Scientist: The target is the FAD assembly factor SdhE from Alphaproteobacteria, with this sequence: MQDRETRIKQLRYRAWRRGFREHDFLMGTFADQHLATASEADLGAFEALLDQADWDVYYWIVGQVPVPDRFQSPVMDRLQALSFTVETIRQTS

The starting minibinder is: SKEEKIKKYLEVGKKAKKKAKELIKITKNDPELNKLARKMFMRARKLEKVAKEKNPEIAEEFYKALELADEHMLKKAEKNPKLKKEIEKILSQ

Folding the sequences together gives this model.
Amino acid sequence: MQDRETRIKQLRYRAWRRGFREHDFLMGTFADQHLATASEADLGAFEALLDQADWDVYYWIVGQVPVPDRFQSPVMDRLQALSFTVETIRQTS
Amino acid sequence: SKEEKIKKYLEVGKKAKKKAKELIKITKNDPELNKLARKMFMRARKLEKVAKEKNPEIAEEFYKALELADEHMLKKAEKNPKLKKEIEKILSQ
């Protein structure tokens, strides 16, 4: 069983490498801001999202597709809040 | 206190939903602003939900995102001064 710090480092690395800019930014920024102090439940929820198809997760986060019940979590709520802020900033530039 | 923040954000969410509904009505003929107003409504509903779940940190994140959206709405409305004045009136409520 790898230790918590190593697990978080690996999750942060994975989060920044989703394959397209918007999703990289949302997942990577969340990981950098929140994983160090996350509960074990929230680490698991975030890891589960990283295991899903990237465009499915992205569409859930930006609100184009309803979030499946099993992926509703405080992690998803924070990602959606971050997505709203990012979308607003991009539209003003 | 945590309880005071929850009550604040529940009230903020209800007000933001009401404002967003009014914005949707007055932006019917401006697709860009109408789309933003509809997104503001959905995010105000999320703020209210998160406040009801007693999660003030996440509620604050949605609140900050909505404040940016207010500013963005006004900036985008600059090319339509009559509509901008109506938007300012609604947002100042």

All structures and the effects of all changes are inferred from computed predictions rather than measured.

The first change is I58T, in the binder's third helix. The starting design has no reliable placement on the target, so Ile58 has no known partner. Is this variant an improvement?

Colleague: No, it's predicted to be a step backward, and we keep the starting design. The threonine variant can't be placed reliably either, so there are no contacts to explain the result.

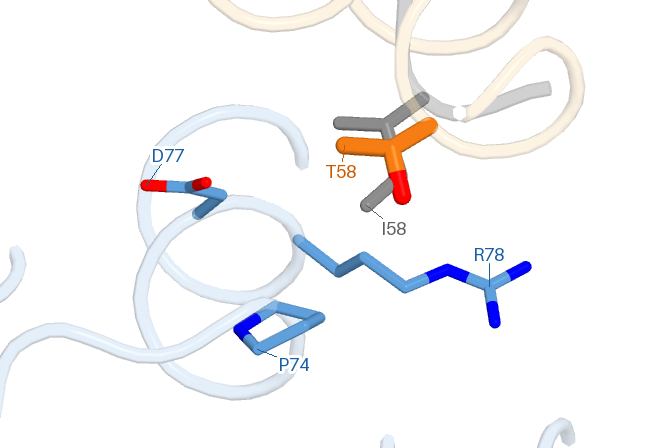
The binder's I58T change, with the old side chain in gray, the new one in orange, and target Pro74, Asp77 and Arg78 in blue. Dashes in these pictures mark polar contacts in a single prediction; only those that persist from model to model count as bonds in the text.

Scientist: E61Q removes the charge from binder Glu61, also in the third helix and also without a known partner. What's its effect on binding?

Colleague: Negative, by the prediction. The binder's position remains uncertain, and so does the reason.

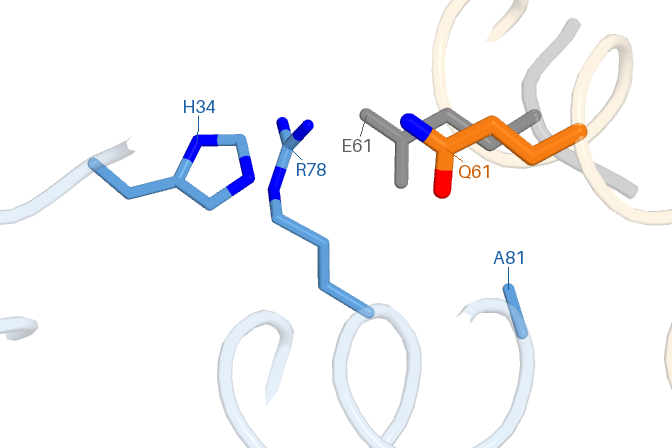
E61Q on the binder, with target His34, Arg78 and Ala81.

Scientist: E57I puts a hydrophobic side chain in place of Glu57 on the same helix, again with no contacts to go on. What's the verdict?

Colleague: Unfavourable, with weaker predicted binding. There is still no dependable complex to interpret, and the starting design remains the running best.

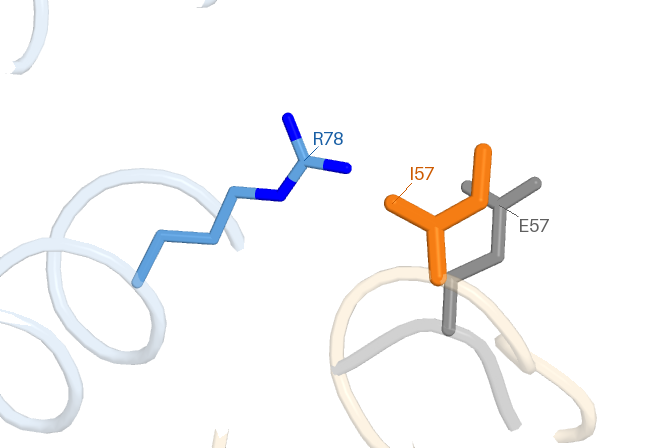
E57I on the binder, with target Arg78.

Scientist: In the binder's second helix, Val50, whose partners are equally unknown, becomes tyrosine. Gain, loss or no change from V50Y?

Colleague: A large predicted gain, making this the running best. The binder now has a defined position, with Tyr50 lying against target Asp77 and hydrogen bonding to it. Tyrosine offers reach, a broad ring and a hydroxyl, all of which valine lacks, and that combination probably anchors the binder.

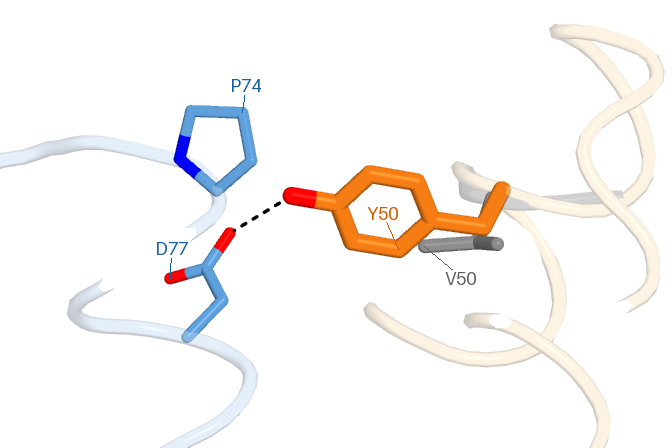
V50Y beside target Pro74 and Asp77, with the old binder laid onto the new pose.

Scientist: In that complex, binder Ile58 rests against target Arg78. Does I58V improve on the running best?

Colleague: No, it's modelled as a big step backward. Val58 still touches Arg78, but binder Glu57 loses its salt bridge to that arginine. Valine is only one carbon smaller, which suggests that the fit here is exacting.

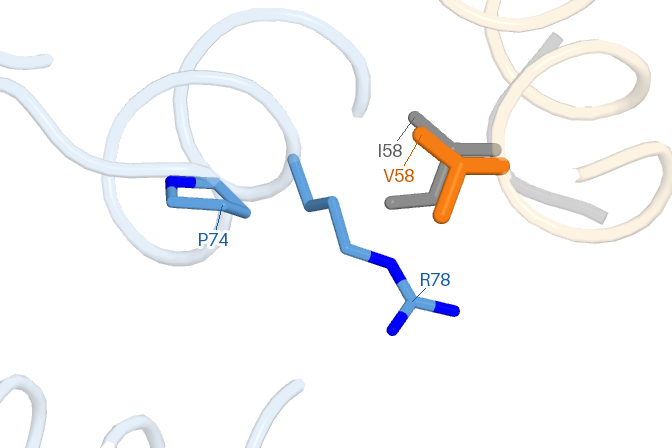
I58V on the binder, with target Pro74 and Arg78.

Scientist: I58Q replaces the same isoleucine against target Arg78 with glutamine. What does that do to binding?

Colleague: The predicted effect is strongly negative, and the binder no longer has a clear placement. A flexible, polar side chain may be a poor substitute for a firm hydrocarbon surface beside the arginine.

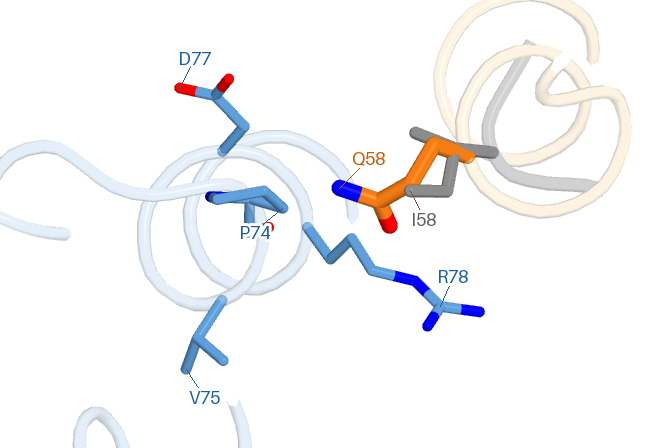
I58Q laid onto the earlier design's pose, with target Pro74, Val75, Asp77 and Arg78.

Scientist: Binder Tyr50 contacts target Asp77 and hydrogen bonds to it. What's the verdict on Y50R?

Colleague: Very unfavourable, with much weaker expected binding and no trustworthy complex. Arginine could in principle pair with aspartate, but opposite charge apparently can't replace the tyrosine's rigid ring and hydroxyl.

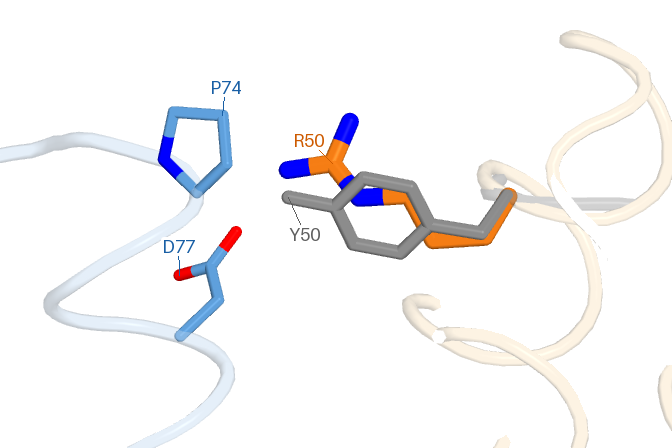
Y50R laid onto the earlier design's pose, with target Pro74 and Asp77.

Scientist: Ala65, in the binder's third helix, touches target Phe84. Is A65V a gain, a loss or neither?

Colleague: A predicted gain, and it joins V50Y in the running best. Val65 keeps the contact with Phe84 and also reaches target Ala81. Its extra carbons probably fill space beside these two nonpolar residues, which lie about a helical turn apart.

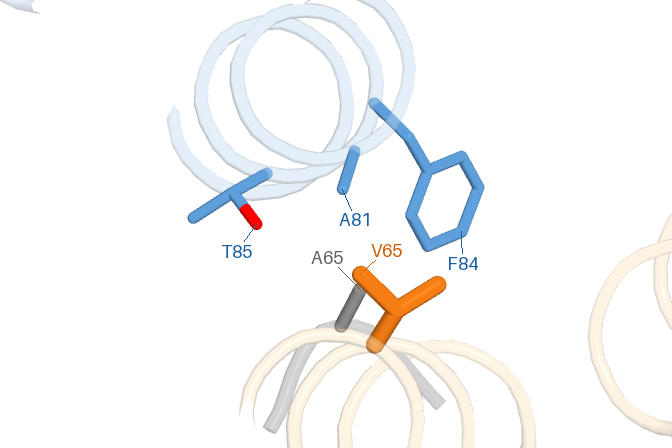
A65V on the binder, with target Ala81, Phe84 and Thr85.

Scientist: A turn further along, binder Leu68 lies against target Thr85 and Thr88. Is the L68S variant an improvement?

Colleague: No, it's a computed step backward. Ser68 only grazes Thr88 and no longer meets Thr85. Binder Arg43 gains a hydrogen bond to the backbone of target Gln80, but that seems not to make up for the leucine's lost packing.

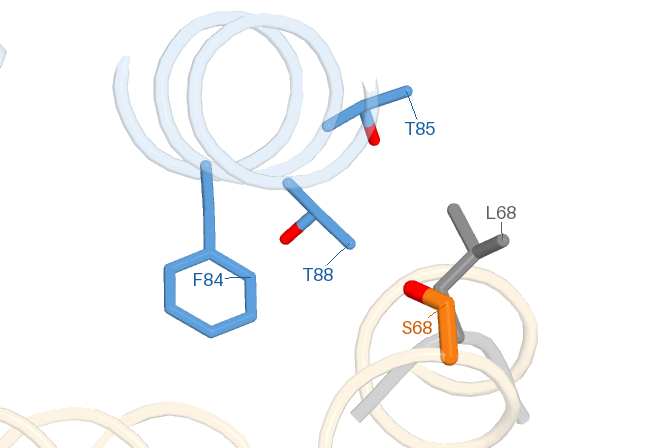
L68S on the binder, with target Phe84, Thr85 and Thr88.

Scientist: Y50P puts proline where the binder's tyrosine meets target Asp77. What's the effect?

Colleague: Strongly negative in the prediction, with the binder's position uncertain again. Proline has no hydroxyl to offer Asp77, and it may also distort the second helix. Along with Y50R, this points to a need for the tyrosine's particular shape and chemistry.

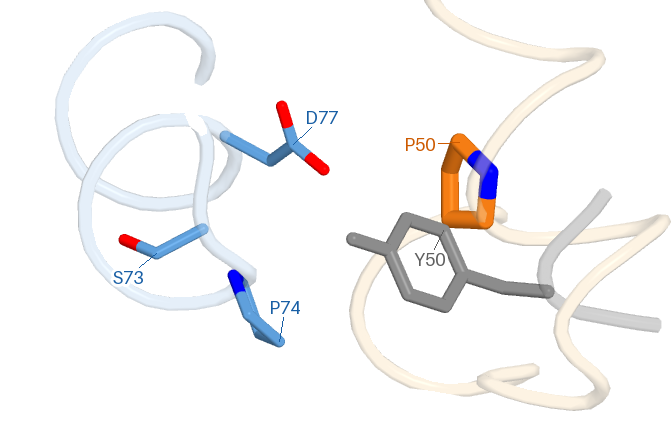
Y50P on the binder, with target Ser73, Pro74 and Asp77.

Scientist: Binder Glu57 forms a salt bridge with target Arg78, and E57K reverses its charge. What's the verdict?

Colleague: Neutral. Predicted binding is about the same, and the running best keeps glutamate. Lys57 makes no lasting contact with the target, while binder His72 picks up one with target Phe84. The bridge looks dispensable here, so its loss alone probably doesn't explain I58V.

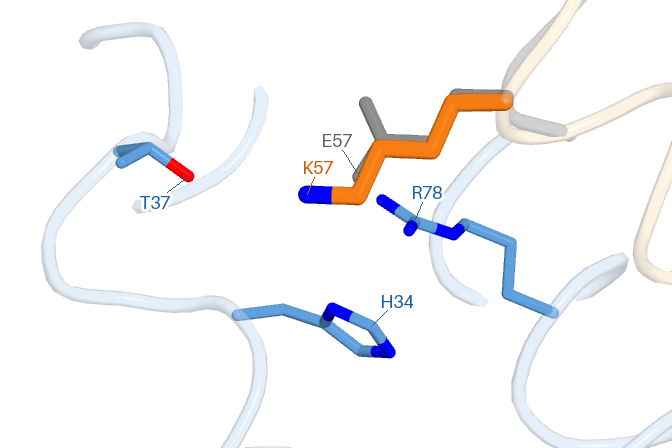
E57K on the binder, with target His34, Thr37 and Arg78.

Scientist: Phe62, in the binder's third helix, sits against target Asp77 and Ala81. Gain, loss or no change from F62K?

Colleague: A large predicted loss, leaving no reliable arrangement of the two proteins. The flat ring probably covers the surface around the small Ala81 in a way that a slender, charged lysine cannot.

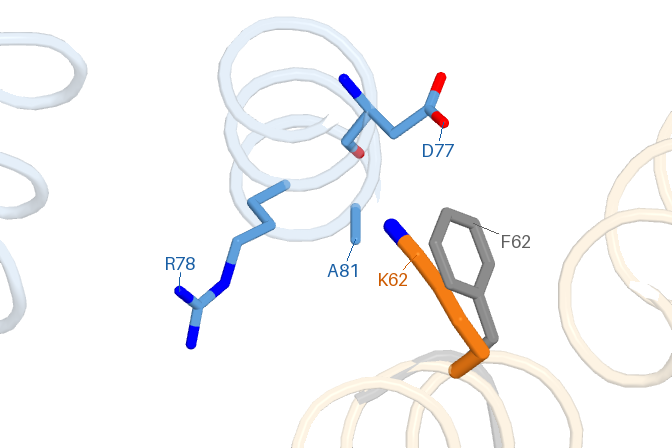
F62K laid onto the earlier design's pose, with target Asp77, Arg78 and Ala81.

Scientist: I58W gives the binder a much larger side chain where isoleucine touches target Arg78. Does it beat the running best?

Colleague: No, it's predicted to be far worse, and the binder can't be placed with confidence. Tryptophan may crowd the site. With smaller, polar and larger replacements all falling short, isoleucine's specific shape seems to matter.

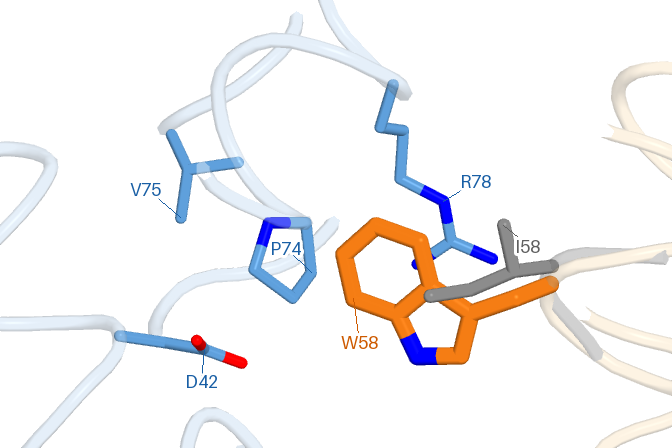
I58W on the binder, with target Asp42, Pro74, Val75 and Arg78.

Scientist: E61Q comes up again, now in a design where binder Glu61 lies against target Arg78 and forms a salt bridge with it. What's the effect here?

Colleague: Strongly negative for computed binding, and the complex becomes uncertain. Glutamine is nearly the same size but uncharged, so the charge is probably what counts. Of the binder's two glutamates paired with Arg78, this appears to be the more important.

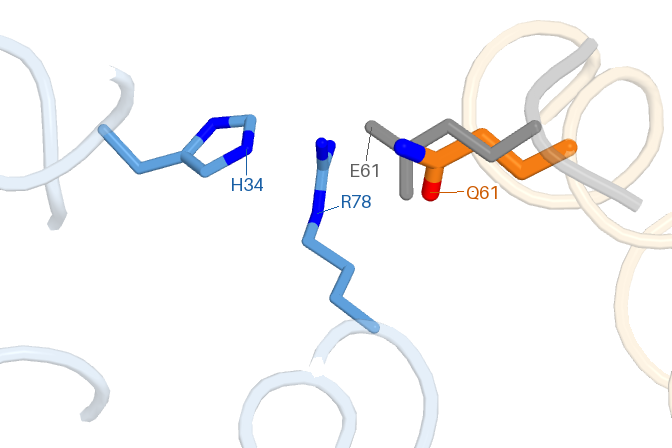
E61Q on the binder, with target His34 and Arg78.

Scientist: Further along the third helix, binder His72 touches target Thr88 and hydrogen bonds to target Gln91. What's the verdict on H72E?

Colleague: Neutral, with modelled binding essentially unchanged, so histidine stays. Glu72 only brushes those two residues, which suggests that contacts at this end of the interface contribute little.

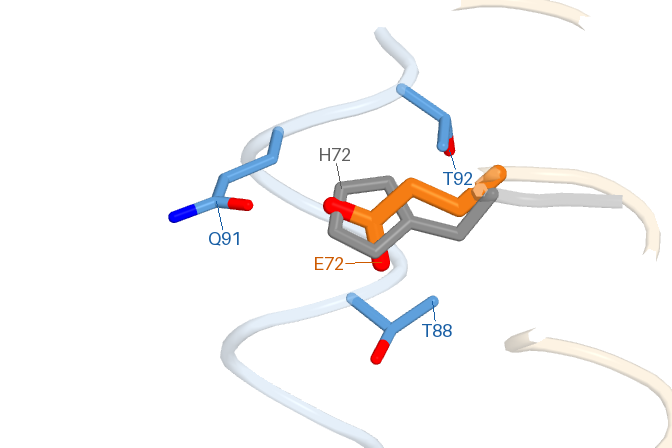
H72E on the binder, with target Thr88, Gln91 and Thr92.

Scientist: Arg43, in the binder's second helix, leans on target Phe84. Does R43F bring a gain, a loss or no change?

Colleague: A large predicted gain, and it enters the running best. Phe43 also sits against Phe84, and binder Leu68 now reaches that ring too, although binder Val65 loses contact with target Ala81. Replacing a charged side chain with an aromatic one likely gives Phe84 a more complete hydrophobic enclosure.

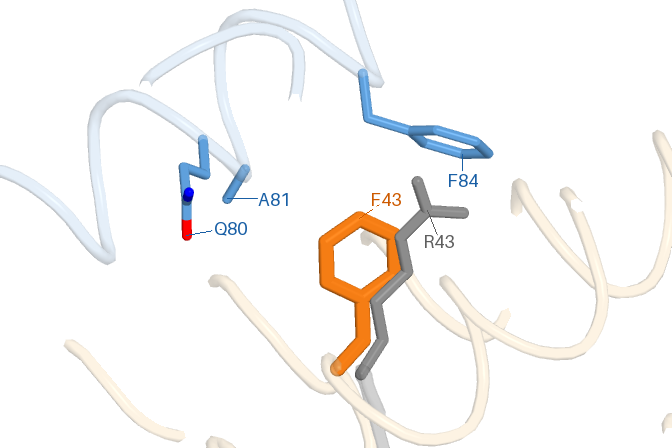
R43F on the binder, with target Gln80, Ala81 and Phe84.

Scientist: F43W enlarges that binder ring next to target Phe84. Is this variant an improvement over the running best?

Colleague: No, it's predicted to be a step backward. Trp43 touches target Gln80, Ala81 and Phe84, and binder Val65 regains Ala81, but binder Glu57 loses its bridge to target Arg78. The bulkier ring may shift the binder enough to worsen the overall fit despite its wider reach.

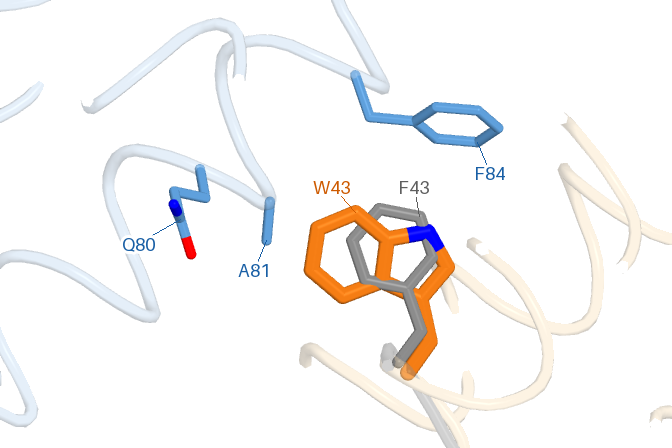
F43W on the binder, with target Gln80, Ala81 and Phe84.

Scientist: Which design comes out best overall?

Colleague: The one carrying V50Y, A65V and R43F, which has a confidently modelled interface and is predicted to bind far better than the start: SKEEKIKKYLEVGKKAKKKAKELIKITKNDPELNKLARKMFMFARKLEKYAKEKNPEIAEEFYKVLELADEHMLKKAEKNPKLKKEIEKILSQ

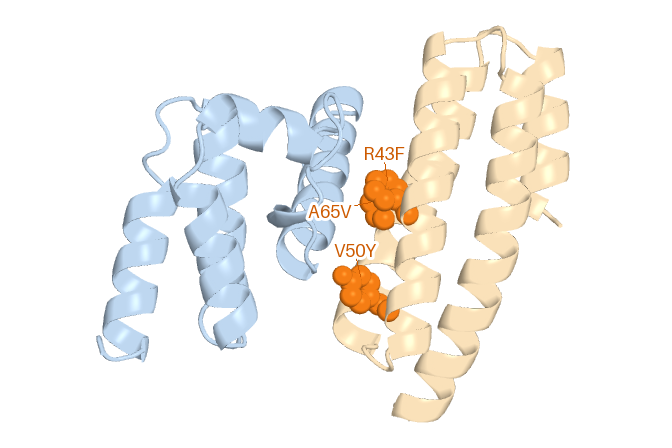
The whole final complex, with the target in pale blue, the binder in pale orange and the side chains that differ from the start as orange spheres.

Scientist: What does this target want from a binder?

Colleague: The predictions favor two binder helices lying along the target helix that bears Asp77, Arg78 and Phe84. Around target Phe84 they favor hydrophobic packing from binder Phe43, Val65 and Leu68. Binder Leu36, Lys39 and Ala69 also touch that ring, though no variant tests them.

At target Asp77, they favor the ring and hydroxyl of binder Tyr50, with binder Phe62 spanning across to target Ala81 and an untested salt bridge from binder Lys46. At target Arg78, they favor the shape of binder Ile58 and the negative charge of binder Glu61. Binder positions 57 and 72 look more forgiving, accepting lysine and glutamate respectively, although E57I sets the starting design back.

On the binder, the predictions argue against losing the rings at 50 and 62, neutralizing 61, resizing 58 or making it polar, shrinking 68 to serine, and enlarging 43 from phenylalanine to tryptophan.